Biochemist: The target is a diadenylate cyclase from an unclassified Pseudomonas, possibly just one domain of it: MKISMIDASIIKLLESISKNSGSSFTGLGIIFYRELNALPISALGDESLFQTKLPIVGEDAIAQTLMKISQKESDWHDGFHLIEYPAFKLTHICQYVAPSLDLFSEPYPGALPVGARHKSAMAMSKITFVECTALISSTNFIEIFSDGARNLTCRT

The starting minibinder is: NERLEKLKENAREWARYLERNPDAAGWEERLERIIREADDAEELERALEEFQREYREWLARQQ

Predicted structure:
């Protein structure tokens, strides 16, 4: 049973970020993971320079933090942020993800191109220890991925 | 039972988010029917799995 409904608490968190984002919001990518293990991530910058101490615990505090760092002015808006689930702990920010090539699905016949960020989110969602991945666009479009495919889209 | 009600609660929240997507209106109605008509957790899980599989295929064709 690989296909299941995404926990509503994840959806509620993403909606909170999207609904409360301002005009400078650049979007964001999130990995919800059950176990960190050997996830293929690498920091995009020196995390010791991040002025907020990690982990950030709890949905409300996570939403506030991610809204702040997803603004155009922030040095930390790029890459993927990692949330430990179901505890809801933001443990990493601004991560490069490098899923192995075997996690990428071949395009469906007739499929239009999607960006590298979408491909990475879909591939990362196939890792056993990842609950799901998500993208929120700068125009407040939410996509959640699990087992290599989109499971939910929502516009706020 | 407790498992059935937890599954229904989660699925109802999903339906709320589908309601906000105008392209997904038929899917939201179908999900609400699945929730309403389910009598046990195993039946609901099977119906939700089938719903999710079909919904993912539909989403893949929206591009």
């Amino acid at each position: 049973m690989k296909i299941s409904m995404i926990d509503a608490s994840i959806i509620k968190l993403l909606e909170s970020i999207s609904k409360n984002s301002g005009s400078s919001f650049t979007g964001l990518g999130i990995i919800f993971y059950r176990e960190l293990n050997a996830l293929p991530i690498s920091a995009l910058g020196d995390e010791s320079l991040f002025q907020t101490k990690l982990p950030i615990v709890g949905e409300d505090a996570i939403a506030q933090t991610l809204m702040k760092i997803s603004q155009k002015e922030s040095d930390w808006h790029d890459g993927f942020h990692l949330i430990e689930y179901p505890a809801f702990k933001l443990t990493h920010i601004c991560q490069y993800v490098a899923p192995s090539l075997d996690l990428f699905s071949e395009p469906y016949p007739g499929a239009l191109p999607v960006g590298a960020r979408h491909k990475s989110a879909m591939a990362m969602s196939k890792i056993t220890f990842v609950e799901c991945t998500a993208l929120i666009s700068s125009t407040n479009f939410i996509e959640i991925f699990s087992d290599g495919a989109r499971n939910l889209t929502c516009r706020t | 039972n407790e498992r059935l009600e937890k599954l229904k609660e989660n699925a109802r929240e999903w339906a709320r988010y589908l309601e906000r997507n105008p392209d997904a209106a038929g899917w939201e109605e179908r999900l609400e029917r699945i929730i309403r008509e389910a009598d046990d957790a195993e039946e609901l899980e099977r119906a939700l799995e089938e719903f999710q599989r079909e919904y993912r295929e539909w989403l893949a064709r929206q591009q």

Structural biologist: Every structure and binding outcome here is predicted by computer, not measured.

Biochemist: If the first trial introduces E13L+E49M+R56N, should we expect the binder to improve?

Structural biologist: No, expect a decline. The swaps remove charges from the binder's first and third helices, but neither the start nor this variant has a reliable placement on the target, so contacts can't explain it. The start remains the incumbent, our best design so far.

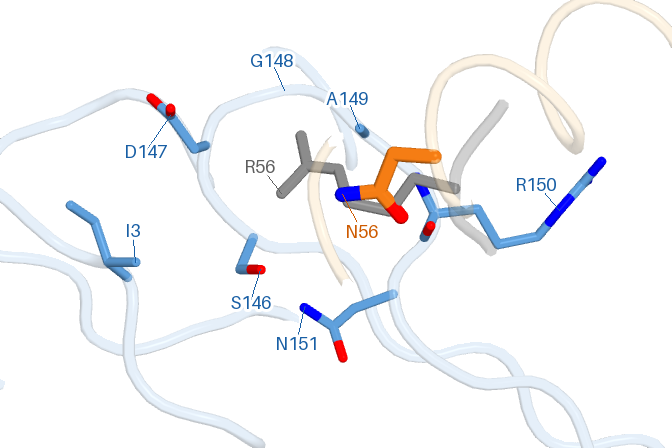
R56N near the target's Ile3, Ser146 and Asn151, with the old side chain gray, the new one orange and target residues blue. The close-ups each come from a single predicted structure, whose polar contacts are dashed; the text follows the consensus of the predictions, so the two can differ.

Biochemist: Does N10T improve binding?

Structural biologist: No, it's predicted to make it worse. A branched threonine replaces an amide in the binder's first helix, but the pose stays uncertain, leaving no contacts to interpret.

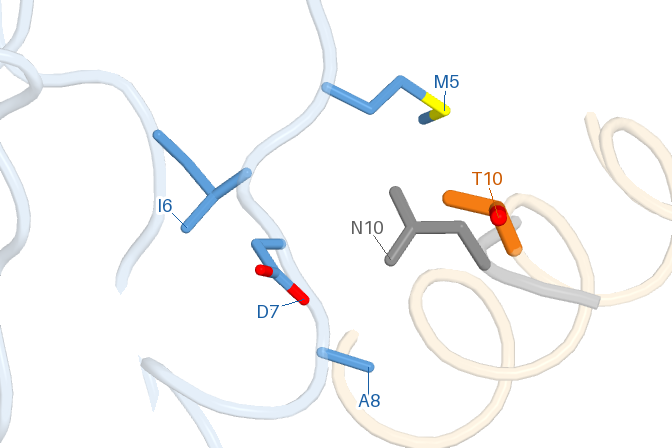
N10T beside the target's Met5, Ile6, Asp7 and Ala8.

Biochemist: I'm curious whether R56F holds the target more firmly than the incumbent does.

Structural biologist: No, less firmly, by prediction. An aromatic ring in the third helix leaves the binder just as unplaced as arginine does. We still keep the start.

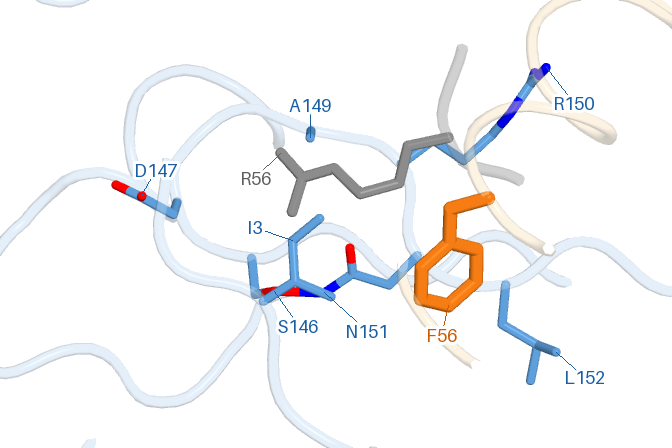
R56F with the target's Ile3, Ser146, Arg150 and Asn151.

Biochemist: Which direction does binding move with W14Y?

Structural biologist: Upward, in the prediction, and a credible pose emerges. The binder's Tyr14, in the first helix, rests against the target's Met5 and Leu152 and hydrogen-bonds to the backbone of Asn151. A smaller ring with a hydroxyl plausibly suits this spot, where greasy side chains lie beside exposed backbone. W14Y becomes the incumbent.

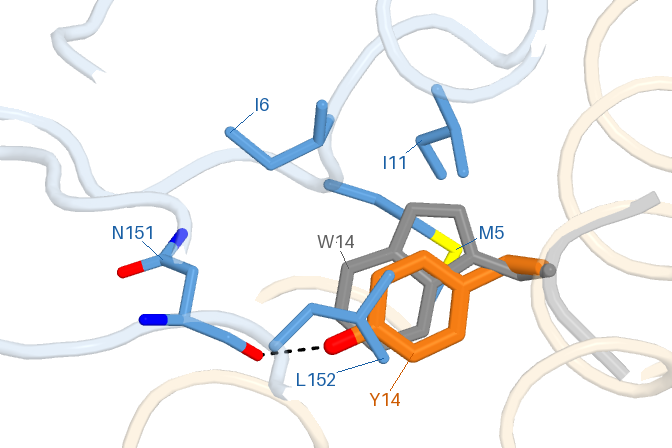
W14Y among the target's Met5, Ile11, Asn151 and Leu152.

Biochemist: Does Q52H bring stronger binding than the incumbent's?

Structural biologist: No, predicted binding weakens sharply. The binder's Gln52, in the third helix, touches the target's Ile3 and Asn151 and hydrogen-bonds to the latter's backbone. With histidine the pose becomes unreliable, perhaps because a rigid ring can't position its polar atoms as glutamine does.

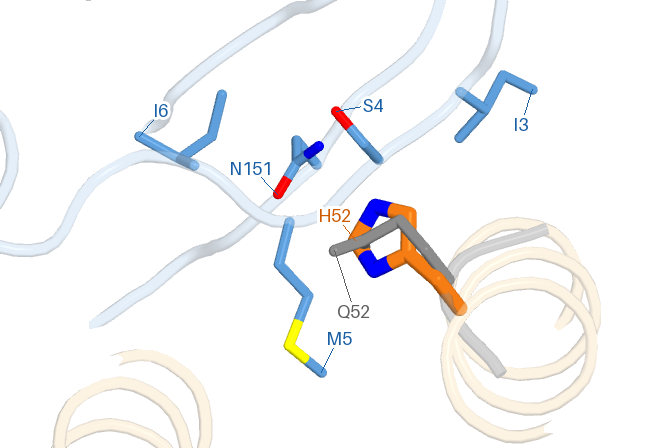
Q52H near the target's Ile3, Met5 and Asn151.

Biochemist: Does Q52N do anything to binding at all?

Structural biologist: Yes, it's predicted to weaken it greatly, and again the pose dissolves. Asparagine keeps the amide but is one carbon shorter, which suggests that reach matters for bonding to the target's Asn151. The binder keeps Gln52.

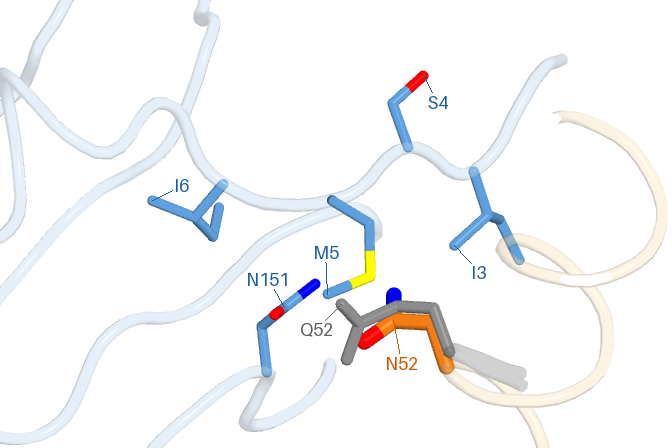
Q52N near the target's Ile3, Ser4 and Asn151.

Biochemist: With L18Y+L31M+E57L, should we expect improvement?

Structural biologist: No, expect a steep decline. In the incumbent, Leu18 grazes the target's Leu152, Leu31 in the second helix sits against the target's Met5, and Glu57 meets the target's Tyr108. The variant has no dependable pose, and we can't single out a swap to blame.

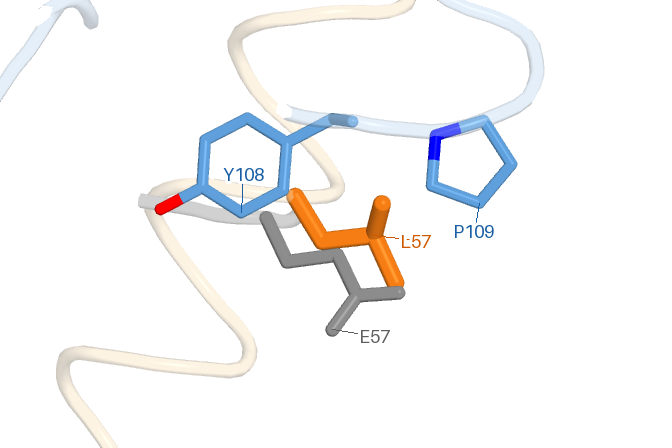
E57L beside the target's Tyr108 and Pro109.

Biochemist: Does Y17A improve binding?

Structural biologist: Yes, predicted binding improves. The binder's Tyr17, in the first helix, contacts the target's Ile11, Glu15, Leu152 and Cys154, with a hydrogen bond to Glu15. Alanine retains only Leu152 and Cys154, and the binder's Arg56 also lets go of the target's Tyr108 and Asp147 backbone. However, the binder's Leu18 now settles against Leu152. I infer that removing bulk lets the helix sit better against the target's strand. Y17A joins the incumbent.

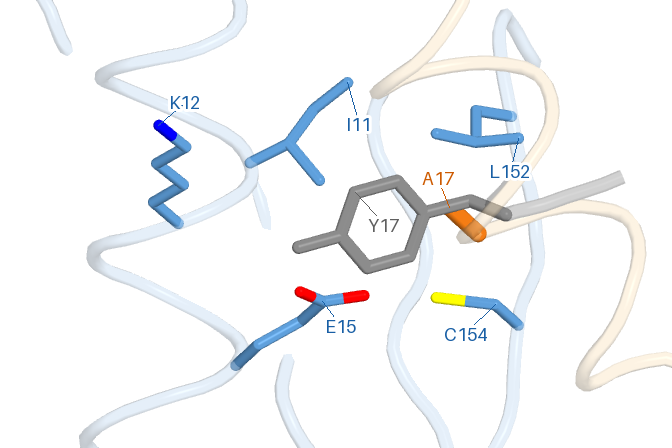
Y17A with the target's Ile11, Glu15, Leu152 and Cys154.

Biochemist: Would E13Q+L31P+L48N hold the target more firmly?

Structural biologist: No, far less firmly in the model, with no trustworthy pose. The binder's Glu13 lies against the target's Ala8 and Lys12, while both leucines touch the target's Met5. Proline can disrupt a helix and asparagine is a poor partner for methionine, so either could contribute, but the swaps aren't separated.

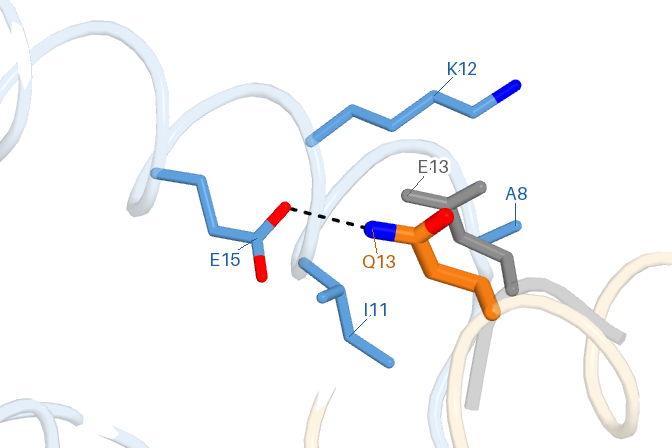
E13Q near the target's Ala8, Ile11 and Lys12.

Biochemist: Which way does binding move with R56Q?

Structural biologist: Nowhere; the prediction stays about flat. The binder's Arg56 hydrogen-bonds to the target's Ser146 and to the backbones of Ser146 and Arg150. Glutamine gives those up but bonds to the target's Asn151, which both residues lie against. That looks like an even trade, and the incumbent stands.

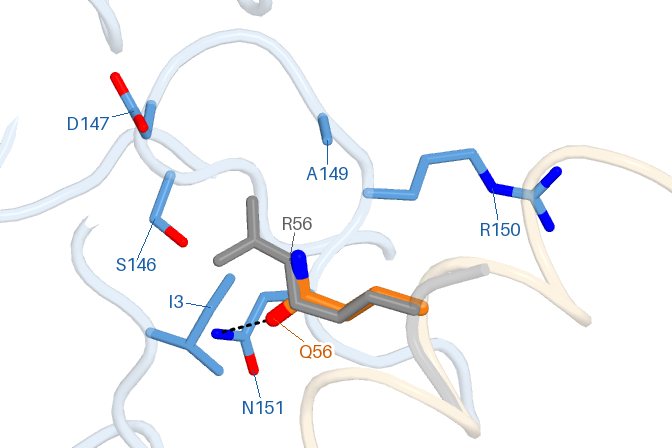
R56Q with the target's Ser146, Arg150 and Asn151.

Biochemist: Does R20L bring stronger binding?

Structural biologist: No, computed binding is much weaker. The binder's Arg20, in the first helix, forms a salt bridge with the target's Glu15, though it also sits near the like-charged Lys19. Leucine only brushes the target's Glu15, Cys154, Arg155 and Thr156. In this design, it seems to offer too little in exchange for the bridge.

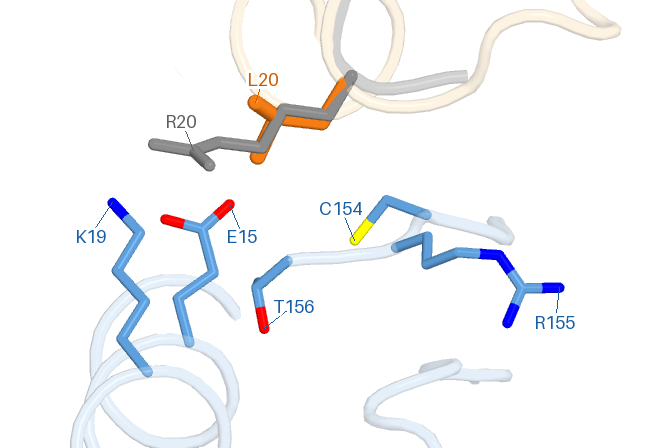
R20L near the target's Glu15, Lys19 and Cys154.

Biochemist: Does L48E do anything to binding?

Structural biologist: Yes, it weakens predicted binding severely. Position 48, in the binder's third helix, touches the target's Met5 with either residue. The likely cost is chemical: a carboxylate must shed water to sit against a hydrophobic side chain that offers no compensating charge.

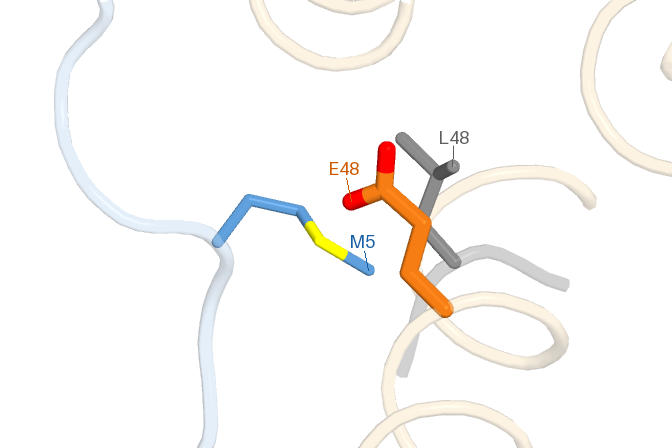
L48E beside the target's Met5.

Biochemist: Should we expect E49N+R53A+L59V to improve the binder?

Structural biologist: No, expect a large drop. These third-helix positions change their contacts little: 49 and 53 still skim the target's Ile3, with 49 now also near Ser4 and Met5, and 59 still meets the target's Arg150. The binder's Gln52 does lose its contact with Met5, which may matter, but no single swap is implicated.

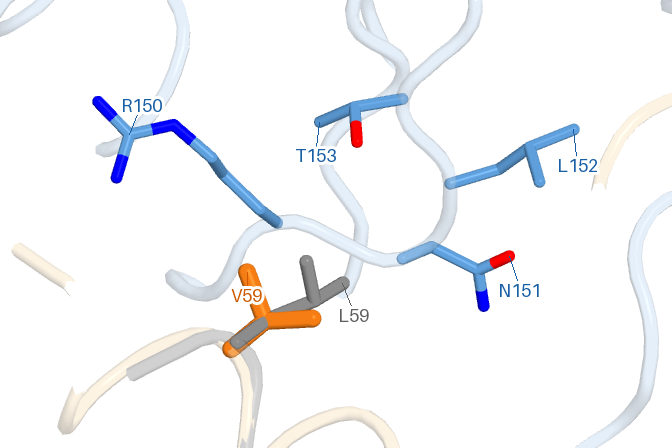
L59V near the target's Arg150, Asn151 and Leu152.

Biochemist: Does R20D improve binding?

Structural biologist: No, it's predicted to be far worse, and the placement becomes uncertain. Where the binder's arginine pairs with the target's Glu15, aspartate would bring a like charge, so repulsion is a reasonable guess.

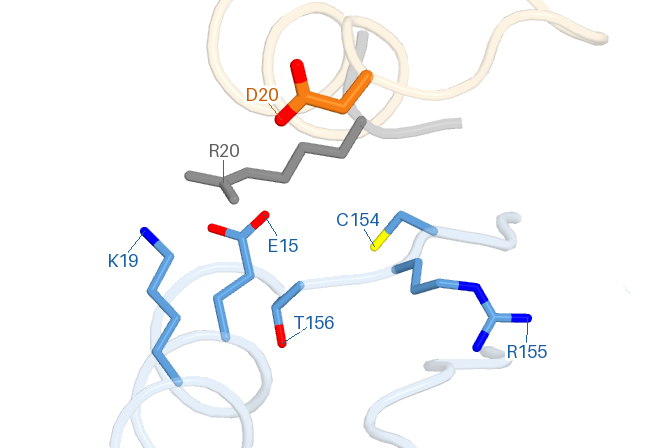
R20D laid onto the earlier design's pose, near the target's Glu15 and Lys19.

Biochemist: I wonder whether Y14E leaves the target more firmly bound.

Structural biologist: No, much less firmly, as modelled. In the incumbent, Tyr14 nestles among the target's Met5, Ile11 and Leu152 and hydrogen-bonds to both the side chain and backbone of Asn151. With glutamate there is no convincing pose. It presumably can't replace the ring, and it puts charge into a hydrophobic patch.

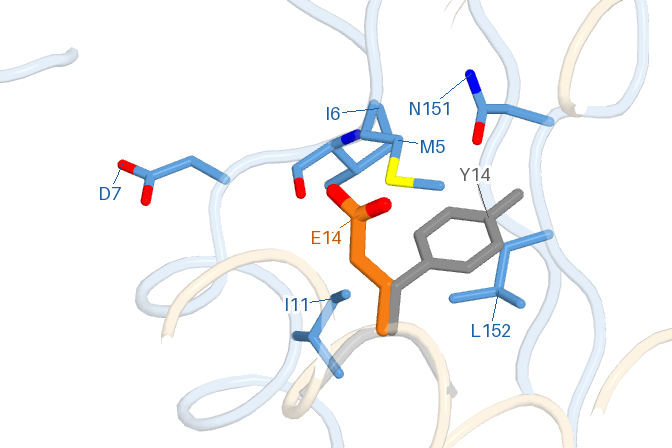
Y14E laid onto the earlier design's pose, with the target's Met5, Ile11, Asn151 and Leu152.

Biochemist: Which direction does binding take with E13V+R20L+R56Q?

Structural biologist: Upward, by prediction, and all three swaps enter the incumbent. The binder's Val13 keeps glutamate's contacts with the target's Ala8 and Lys12 and adds Ile11, extending the hydrophobic contact along that helix. Leu20 again trades the salt bridge for glancing contacts, and Gln56 again bonds to the target's Asn151. Since R20L alone is predicted to hurt badly and R56Q alone is neutral, valine is a tempting explanation. But it is never tried alone, so the gain belongs to the combination. The salt bridge is evidently dispensable in this setting.

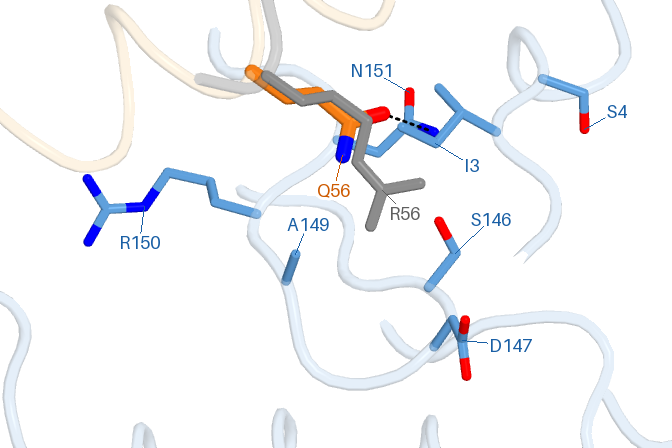
R56Q with the target's Ile3, Ser146, Arg150 and Asn151.

Biochemist: Does Y55H give stronger binding than the incumbent's?

Structural biologist: No, expected binding falls steeply. The binder's Tyr55, in the third helix, leans on the target's Leu152. Histidine leaves the pose in doubt, possibly because its smaller, more polar ring covers leucine poorly.

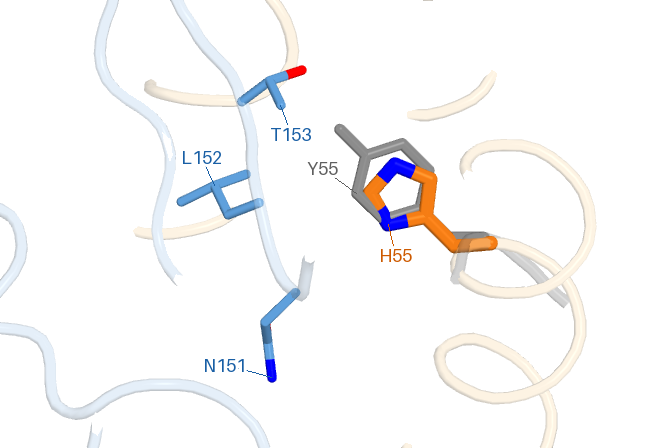
Y55H near the target's Asn151, Leu152 and Thr153.

Biochemist: Does Q52M affect binding at all?

Structural biologist: Yes, it's predicted to weaken it greatly. Methionine preserves glutamine's contacts with the target's Ile3, Ser4 and Met5 but loses the hydrogen bonds to Asn151. Nearby, the binder's Gln56 picks up the target's Ile3 but loses its own bond to Asn151, while the binder's Arg53 leaves Ile3 and its Tyr55 leaves Leu152. Together with histidine and asparagine, this suggests position 52 needs both glutamine's length and its amide.

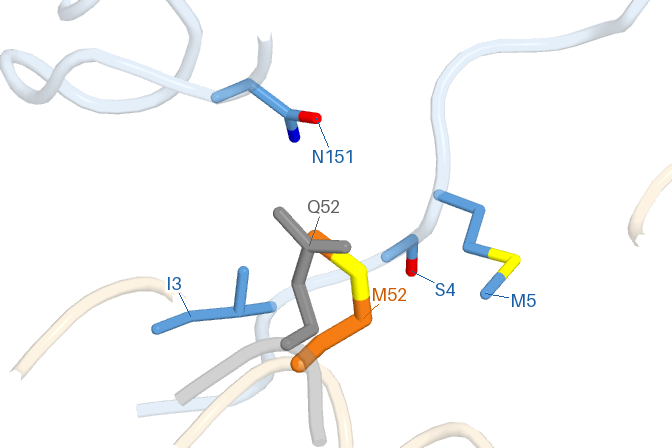
Q52M with the target's Ile3, Ser4, Met5 and Asn151.

Biochemist: Which design comes out best overall?

Structural biologist: The one carrying E13V+W14Y+Y17A+R20L+R56Q, which is predicted to bind far better than the start and has a well-defined interface: NERLEKLKENARVYARALELNPDAAGWEERLERIIREADDAEELERALEEFQREYQEWLARQQ

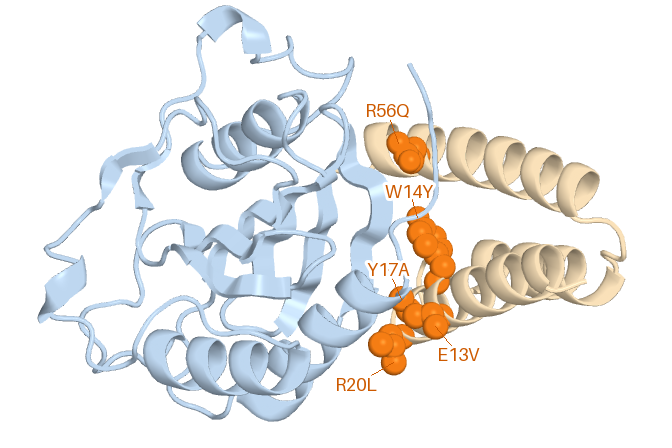
The final complex, with the target pale blue, the binder pale orange and side chains that differ from the start as orange spheres.

Biochemist: So what does this target want from a binder?

Structural biologist: The predictions favor hydrophobic cover for the target's Met5, Ile11 and Leu152, combined with well-placed hydrogen bonds to its Asn151. The binder's Tyr14 supplies both, and Gln52 adds an amide with the right reach. Around them, the binder's Leu31, Leu48 and Phe51 surround Met5, while its Leu18 and Tyr55 cover Leu152. A small residue is preferred to tyrosine at binder position 17, opposite the target's Leu152 and Cys154.

Toward the edges, the binder's Asn10 bonds to the backbone of the target's Ile6 and Ala8, its Arg53 meets Ile3, and its Leu59 meets Arg150. Binder position 56 accepts arginine or glutamine. Val13 and Leu20 are supported only as part of their combination with Gln56.

The predictions argue against acidic residues at binder positions 14, 20 and 48, histidine at 55, and histidine, asparagine or methionine at 52. They also discourage removing the salt bridge to the target's Glu15 without accompanying changes.